# Antibody variants against a DUF4382 domain-containing protein

Target, a DUF4382 domain-containing protein from Roseivirga (residues unprefixed): MKKLILSTFALLLVLSCSDEPAPFEAYPQTHDIRFTIEASDKRGSEIDLDIEGDNLDISWRSSSNDNLPLDISYPNTTVAYLTIATINYRDLSEVQVGVPFEPYTIKMTIRVDDEIVESKEVTISESGQVDFVNYSFQ

Starting Fv (heavy chain H: and light chain L:, each numbered sequentially): VH: EVQLVQSGAEVKKPGESLKISCKGSGYTFTKHDIGWVRQMPGKGLEWMGIIDPSDSDTRYSPSFQGQVTISADKSISTAYLQWSSLKASDTAMYYCARIRHFFRNIQFWGQGTLVTVSS VL: DIQMTQSPSSLSASVGDRVTITCRASQSVIFEFNWYQQKPGKAPKLLIYASSNLSSGVPSRFSGSGSGTDFTLTISSLQPEDFATYYCQQVRDYPATFGQGTKVEVK

Predicted starting complex, target first:
Amino acid sequence: MKKLILSTFALLLVLSCSDEPAPFEAYPQTHDIRFTIEASDKRGSEIDLDIEGDNLDISWRSSSNDNLPLDISYPNTTVAYLTIATINYRDLSEVQVGVPFEPYTIKMTIRVDDEIVESKEVTISESGQVDFVNYSFQ
Amino acid sequence: EVQLVQSGAEVKKPGESLKISCKGSGYTFTKHDIGWVRQMPGKGLEWMGIIDPSDSDTRYSPSFQGQVTISADKSISTAYLQWSSLKASDTAMYYCARIRHFFRNIQFWGQGTLVTVSS
Amino acid sequence: DIQMTQSPSSLSASVGDRVTITCRASQSVIFEFNWYQQKPGKAPKLLIYASSNLSSGVPSRFSGSGSGTDFTLTISSLQPEDFATYYCQQVRDYPATFGQGTKVEVK
Repeated sequence: MKKLILSTFALLLVLSCSDEPAPFEAYPQTHDIRFTIEASDKRGSEIDLDIEGDNLDISWRSSSNDNLPLDISYPNTTVAYLTIATINYRDLSEVQVGVPFEPYTIKMTIRVDDEIVESKEVTISESGQVDFVNYSFQ
Repeated sequence: EVQLVQSGAEVKKPGESLKISCKGSGYTFTKHDIGWVRQMPGKGLEWMGIIDPSDSDTRYSPSFQGQVTISADKSISTAYLQWSSLKASDTAMYYCARIRHFFRNIQFWGQGTLVTVSS
Repeated sequence: DIQMTQSPSSLSASVGDRVTITCRASQSVIFEFNWYQQKPGKAPKLLIYASSNLSSGVPSRFSGSGSGTDFTLTISSLQPEDFATYYCQQVRDYPATFGQGTKVEVK
């Protein structure tokens, strides 16, 4: 009895003394997740979107080379602690004999509940260049 | 939970055929490629090949082209690795792997299938 | 095919040591490069993807660096559970070749 009361009381005191819950106790959470990619030039691309976590494995793959600009949303998505949302980008610009690669920029943005949580602007300077951005739900 | 469950260990003789399996669960099977990795006793990891289960498009390492067949049956979420005529040098651990699209890393591995080929 | 030259092939270390393993690709793989840990009788475990990104659940004492052809895995303070074999892998081109492995042994 004394030992159980102390354990329960200590646990309750820890929880009641915090301005916010421990991260894992605040989960699962439901969020609107939005992925966007803007580009300075219209280029062929391969794009992959992932939302991966405990009992969650959402993926979207581009089915063609014509994907820019990209704007894809996953509303009402229930995520566990440390779920990761990722935008992956690969350049598939047409290669022309004797024409140097012309650099361009992309801006990859992840929004959660309409707030930008990650954004990355990247210069694509060589054929087949890969880049990504991700956000971990904590 | 994403899982890849492989068929059990095999003991075979040279010249016999063999087909081992890898069943995926906890995800949409056709959305991720399945790869096969060989590990000979006391040796490193060797990339054998990959299949897209949605259309059965396959690629092989040159070292394995014509030596094995990789296939999939998407109706039962299962990939296969097959030999028409085993050699003693095929003795190894064989892993299936769910290949992450894009980065092509392997977070999810099967438990492995030990194949022993001896006279 | 892209050849992966991993070094050293083995090393002996004590708990608390800083351990560095290198891998060189025969041609540029940009950032398309992974590191795995394998313990005897177990499937490999992903540590690092895209050259420098920790896989979920991997402790922060592991880090990856490099781009192009030269890549490094670092364990900042070796722990008892880190005695294992480590493999690099390029994934720029198929076949997605692995390095030969580095065995990290107790000194």

Every structure and every effect on binding described here was predicted by computation, not measured.

## 1. H:H101R + H:F102W

The starting Fv was the first template. It had no reliable placement on the target, so neither of these CDR-H3 residues had known partners. The pair of swaps ranked worse. The two larger side chains left the placement unresolved, and neither could be blamed individually.

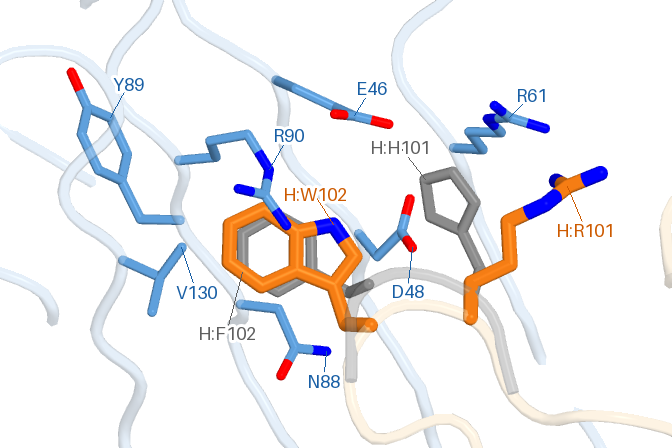
H:H101R + H:F102W near target E46, D48, R61 and R90, with old side chains in gray, new ones in orange and target residues in blue. Here and below, any dashes link polar atoms that lie close in one sampled model; the text counts only contacts that most of the models share.

## 2. H:F103P

The next phenylalanine in CDR-H3, also without assignable contacts, became proline. This was predicted to be deleterious. Proline removes both an aromatic ring and a backbone NH, but with the complex still uncertain there was no telling whether either mattered.

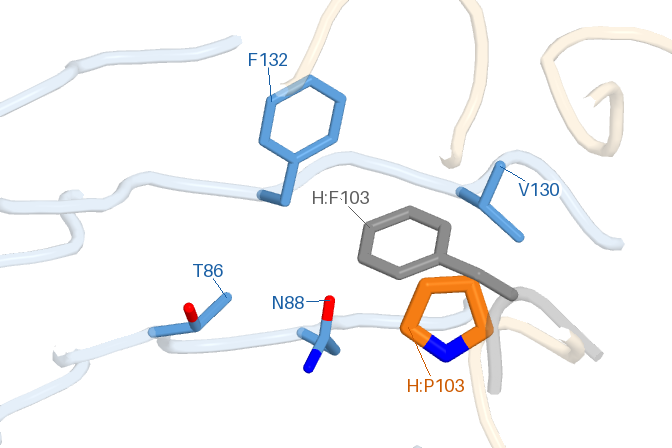
H:F103P with target T86, N88, V130 and F132.

## 3. H:R98S

Serine replaced the arginine at the base of CDR-H3, whose partners were likewise unknown. The variant was inferior by the score. It found no dependable binding mode, leaving no contacts to explain the decline.

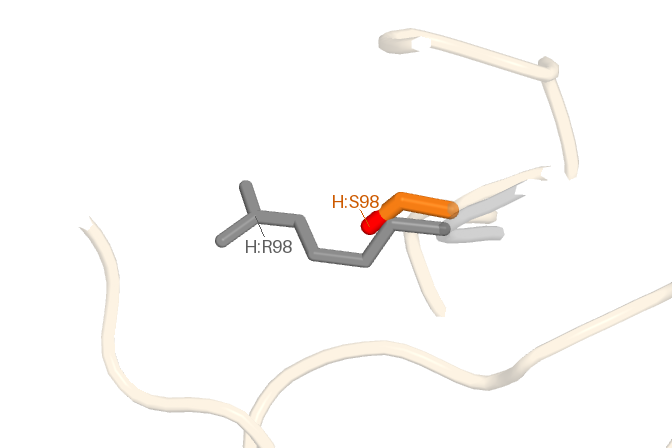
H:R98S, with the old binder superposed on the new pose and no target residue near enough to draw.

## 4. H:R98M + L:F31L

The same arginine became methionine, and a CDR-L1 phenylalanine with no established contacts became leucine. Together they were predicted to be neutral. The placement stayed uncertain, and the starting Fv remained the template.

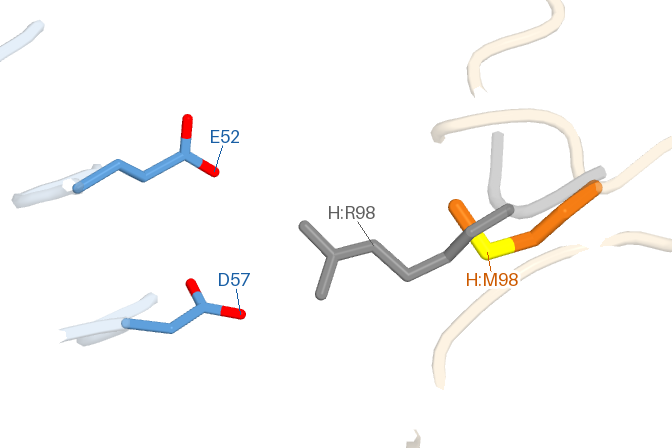
H:R98M with target E52 and D57.

## 5. H:Q107R

Arginine replaced a glutamine late in CDR-H3 that had no defined partner. The variant ranked far better and became the template.

The Fv now had a credible position, with H:R107 lying against E52 and G53 and hydrogen bonding to the G53 backbone. This part of the target is acidic, so a long, positive hydrogen-bond donor probably gave the loop an anchor that glutamine could not.

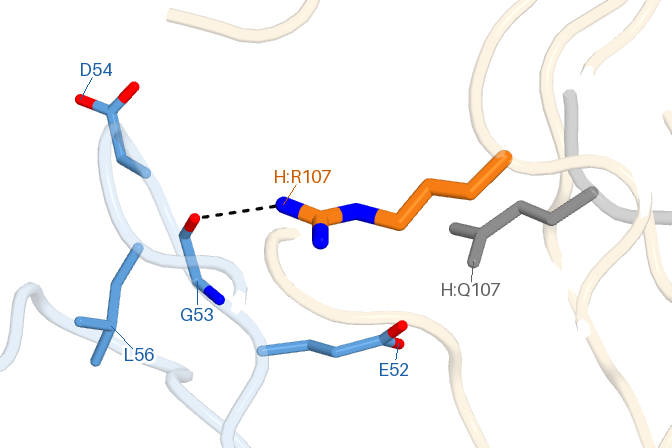
H:Q107R with target E52, G53, D54 and L56.

## 6. H:R100P + H:F102V

In the new template, H:R100 formed salt bridges with D50 and E52, while H:F102 rested on N88, R90 and V130. Swapping them for proline and valine was predicted to be strongly beneficial, and both swaps were carried forward.

H:P100 only grazed D48 and R61, but H:V102 settled against E46, I47, D48, N88, Y89 and R90, with backbone hydrogen bonds to D48 and R90. The H:H101 backbone also bonded to D48, and H:H32 packed against R61. Hydrogen bonds from H:H101 to R61, L:Y49 to N134 and L:S56 to the L82 backbone disappeared, and H:R98 came near the like-charged R61.

A stiffer loop with a smaller side chain plausibly brought its backbone closer to the target's strands, although the credit could not be divided between the swaps.

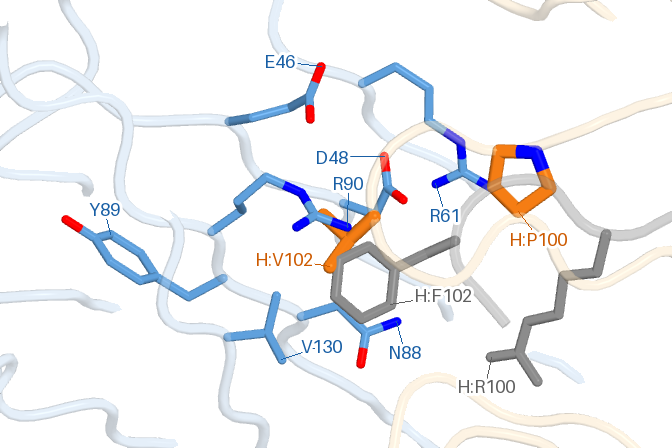
H:R100P + H:F102V with target E46, D48, R61, N88, Y89, R90 and V130.

## 7. H:V102R

Arginine replaced the valine seated between the target's E46–D48 and N88–R90 stretches. The result was far inferior by the score, and the model could no longer place the Fv with confidence. A long cation probably fitted poorly in this close-packed site beside R90.

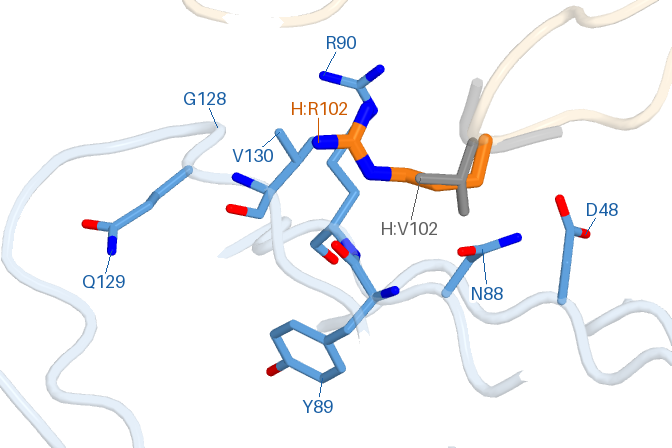
H:V102R superposed on the template's pose, with target D48, N88, Y89, R90 and V130.

## 8. H:H101R

H:H101 lay against E46 and R61, bonding to D48 through its own backbone and also to the S62 backbone. Arginine, now tried alone, ranked much worse.

It kept the packing and the D48 bond and added a salt bridge to E46, but lost the S62 bond and put positive charge beside R61. That target arginine left H:H32 and engaged H:D33 and the backbones of H:T30 and H:K31, while H:R107 lost a bond to the L56 backbone. Repulsion from R61 may have driven a rearrangement that the new salt bridges could not repay.

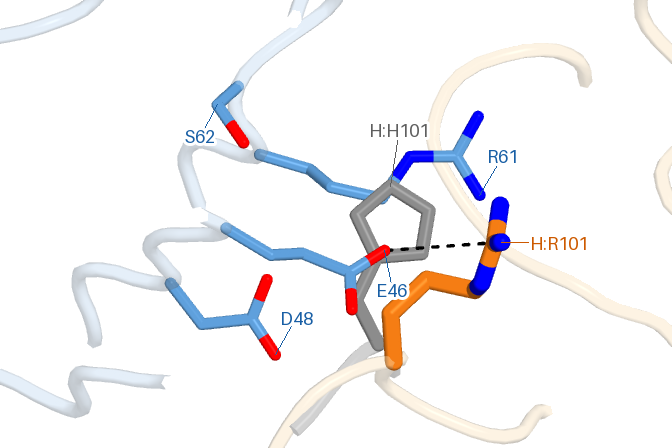
H:H101R with target E46, D48, R61 and S62.

## 9. L:Y49F

This framework tyrosine made only glancing contact with T86, N88 and N134. Removing its hydroxyl was predicted to be strongly deleterious.

The phenylalanine brushed N134 alone. Further away, H:H32 lost its hydrogen bond to S59 and its packing on R61, while H:R98 gained a salt bridge to E52. The Fv may have shifted, but the tyrosine's sparse contacts did not explain so large an effect.

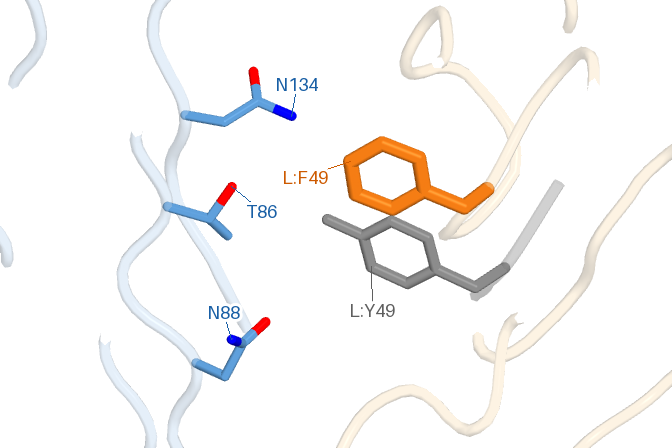
L:Y49F with target T86, N88 and N134.

## 10. H:H101W

The histidine against E46 and R61 was next swapped for tryptophan. This variant ranked about level with the template, which was retained.

The indole covered E46, R61, S62 and S63, and the backbone bond to D48 survived. H:V102 gained contact with V130, but the bonds from position H:101 to S62 and from H:H32 to S59 were lost. Since a large neutral ring was tolerated, arginine's problem here was more likely charge than bulk.

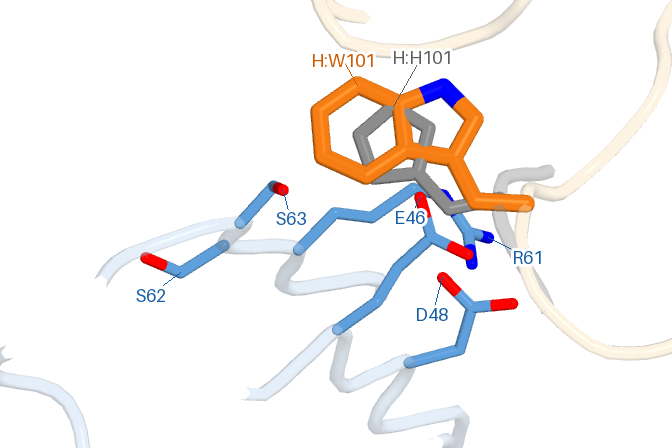
H:H101W with target E46, D48, R61, S62 and S63.

## 11. H:P100N

Asparagine replaced the proline that lightly touched D48 and R61. The variant was markedly inferior by the score and had no trustworthy placement. With so little direct contact to lose, proline's value probably lay in holding the loop in shape for the neighboring backbone bonds.

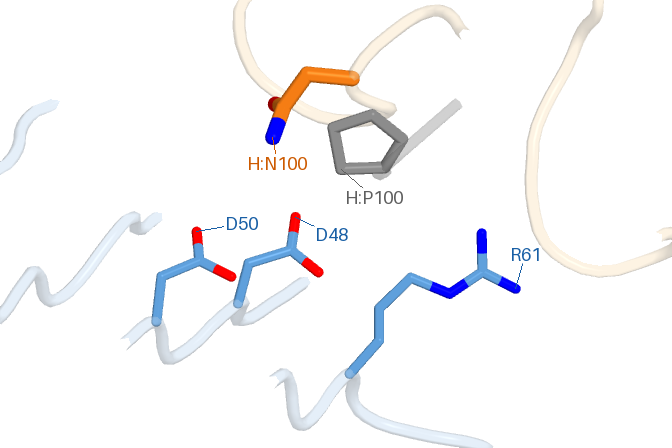
H:P100N with target D48, D50 and R61.

## 12. H:F108A

H:F108, at the end of CDR-H3, packed against D57. Cutting it back to alanine ranked far worse.

Alanine made no lasting target contact, and H:H32 let go of S59 and R61. R61 instead paired with H:D52 and H:H101, and H:F103 reached D131. The ring may have braced the base of the loop as well as covering D57.

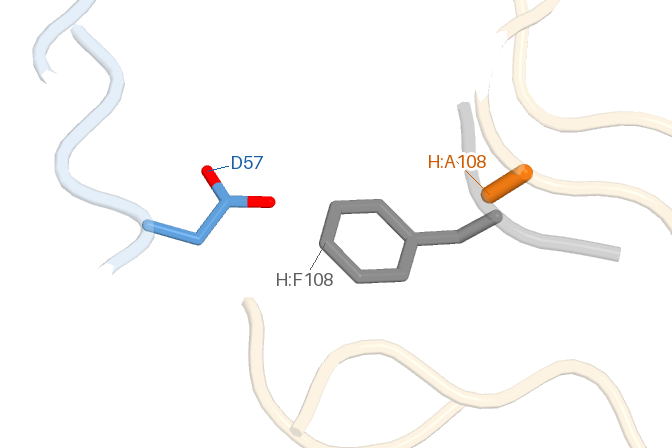
H:F108A with target D57.

## 13. H:R104L

H:R104, in the middle of CDR-H3, sat near the like-charged R90. Leucine was predicted to be beneficial, and this variant became the template.

H:L104 made no persistent target contact, but H:V102 gained packing on V130, and L:R92 was no longer close to R90. The gain most likely came from relieving repulsion around that target arginine.

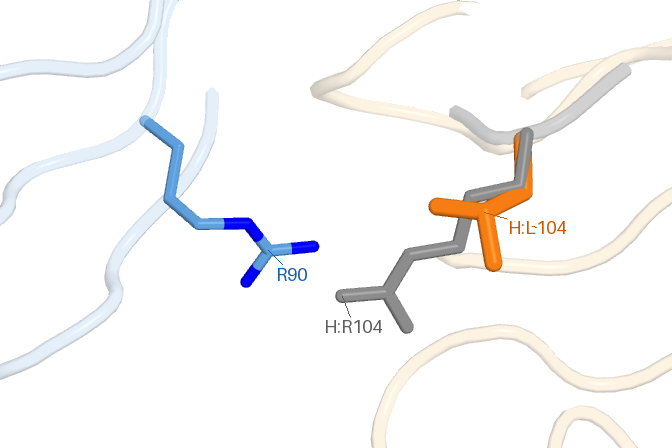
H:R104L with target R90.

## 14. H:R98K + H:F103S

H:R98 formed a salt bridge with D57 while lying near R61, and H:F103 packed on N88, V130 and F132. Swapping in lysine and serine was predicted to be highly deleterious, and left the binding mode undefined. Serine could not fill the largely hydrophobic patch, and lysine may have paired less well with D57, but either swap could have been responsible.

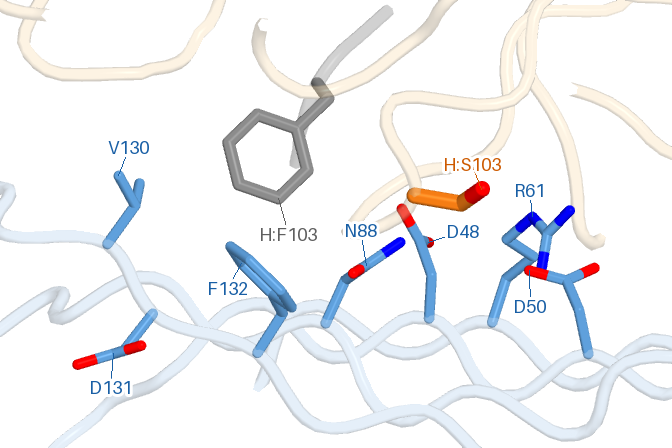
H:F103S in the variant superposed on the template's pose, with target N88, V130, D131 and F132.

## 15. H:R98K + L:Y49I

Lysine again replaced the arginine paired with D57, this time with isoleucine in place of the tyrosine that skimmed T86, N88 and N134. The variant ranked far worse and could not be placed reliably. Because L:Y49 had already been sensitive to a milder swap, the loss could not be assigned to lysine.

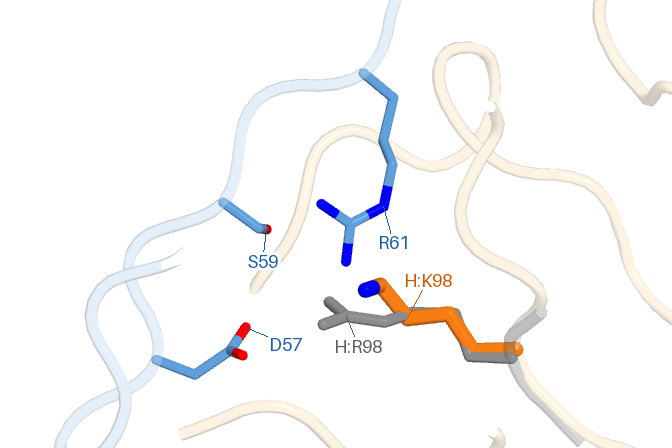
H:R98K in the variant superposed on the template's pose, with target D57, S59 and R61.

## The best design and what the target favors

The best design came from variant 13 and carried H:R100P + H:F102V + H:R104L + H:Q107R. It ranked far better than the start and had a confidently predicted interface.

Final Fv: VH: EVQLVQSGAEVKKPGESLKISCKGSGYTFTKHDIGWVRQMPGKGLEWMGIIDPSDSDTRYSPSFQGQVTISADKSISTAYLQWSSLKASDTAMYYCARIPHVFLNIRFWGQGTLVTVSS VL: DIQMTQSPSSLSASVGDRVTITCRASQSVIFEFNWYQQKPGKAPKLLIYASSNLSSGVPSRFSGSGSGTDFTLTISSLQPEDFATYYCQQVRDYPATFGQGTKVEVK

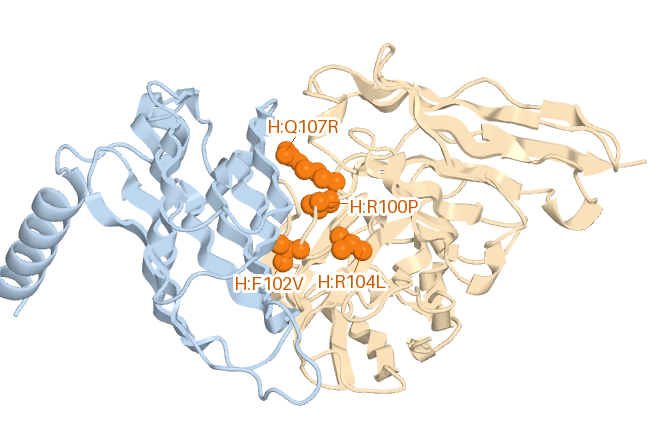
The whole final complex, with the target in pale blue, the binder in pale orange and side chains that differ from the start as orange spheres.

The predictions favored a CDR-H3 whose backbone bonded to D48 and R90, with proline at H:100, a neutral ring at H:101 and a compact valine at H:102. Positive charge suited the acidic patch, where H:R107 formed salt bridges with E52 and D57 and H:R98 also paired with D57, supported by the ring of H:F108.

The modelled interface also placed the aromatic H:F103 and L:F31 over V130 and F132, L:E32 in a salt bridge with R90, and H:H32 against S59 and R61, though these were never isolated by a swap in a well-defined complex.

The predictions argued against arginine at H:101, H:102 or H:104, close to R61 or R90, and against giving up H:P100, the H:F108 ring or the L:Y49 hydroxyl, however few contacts those residues made.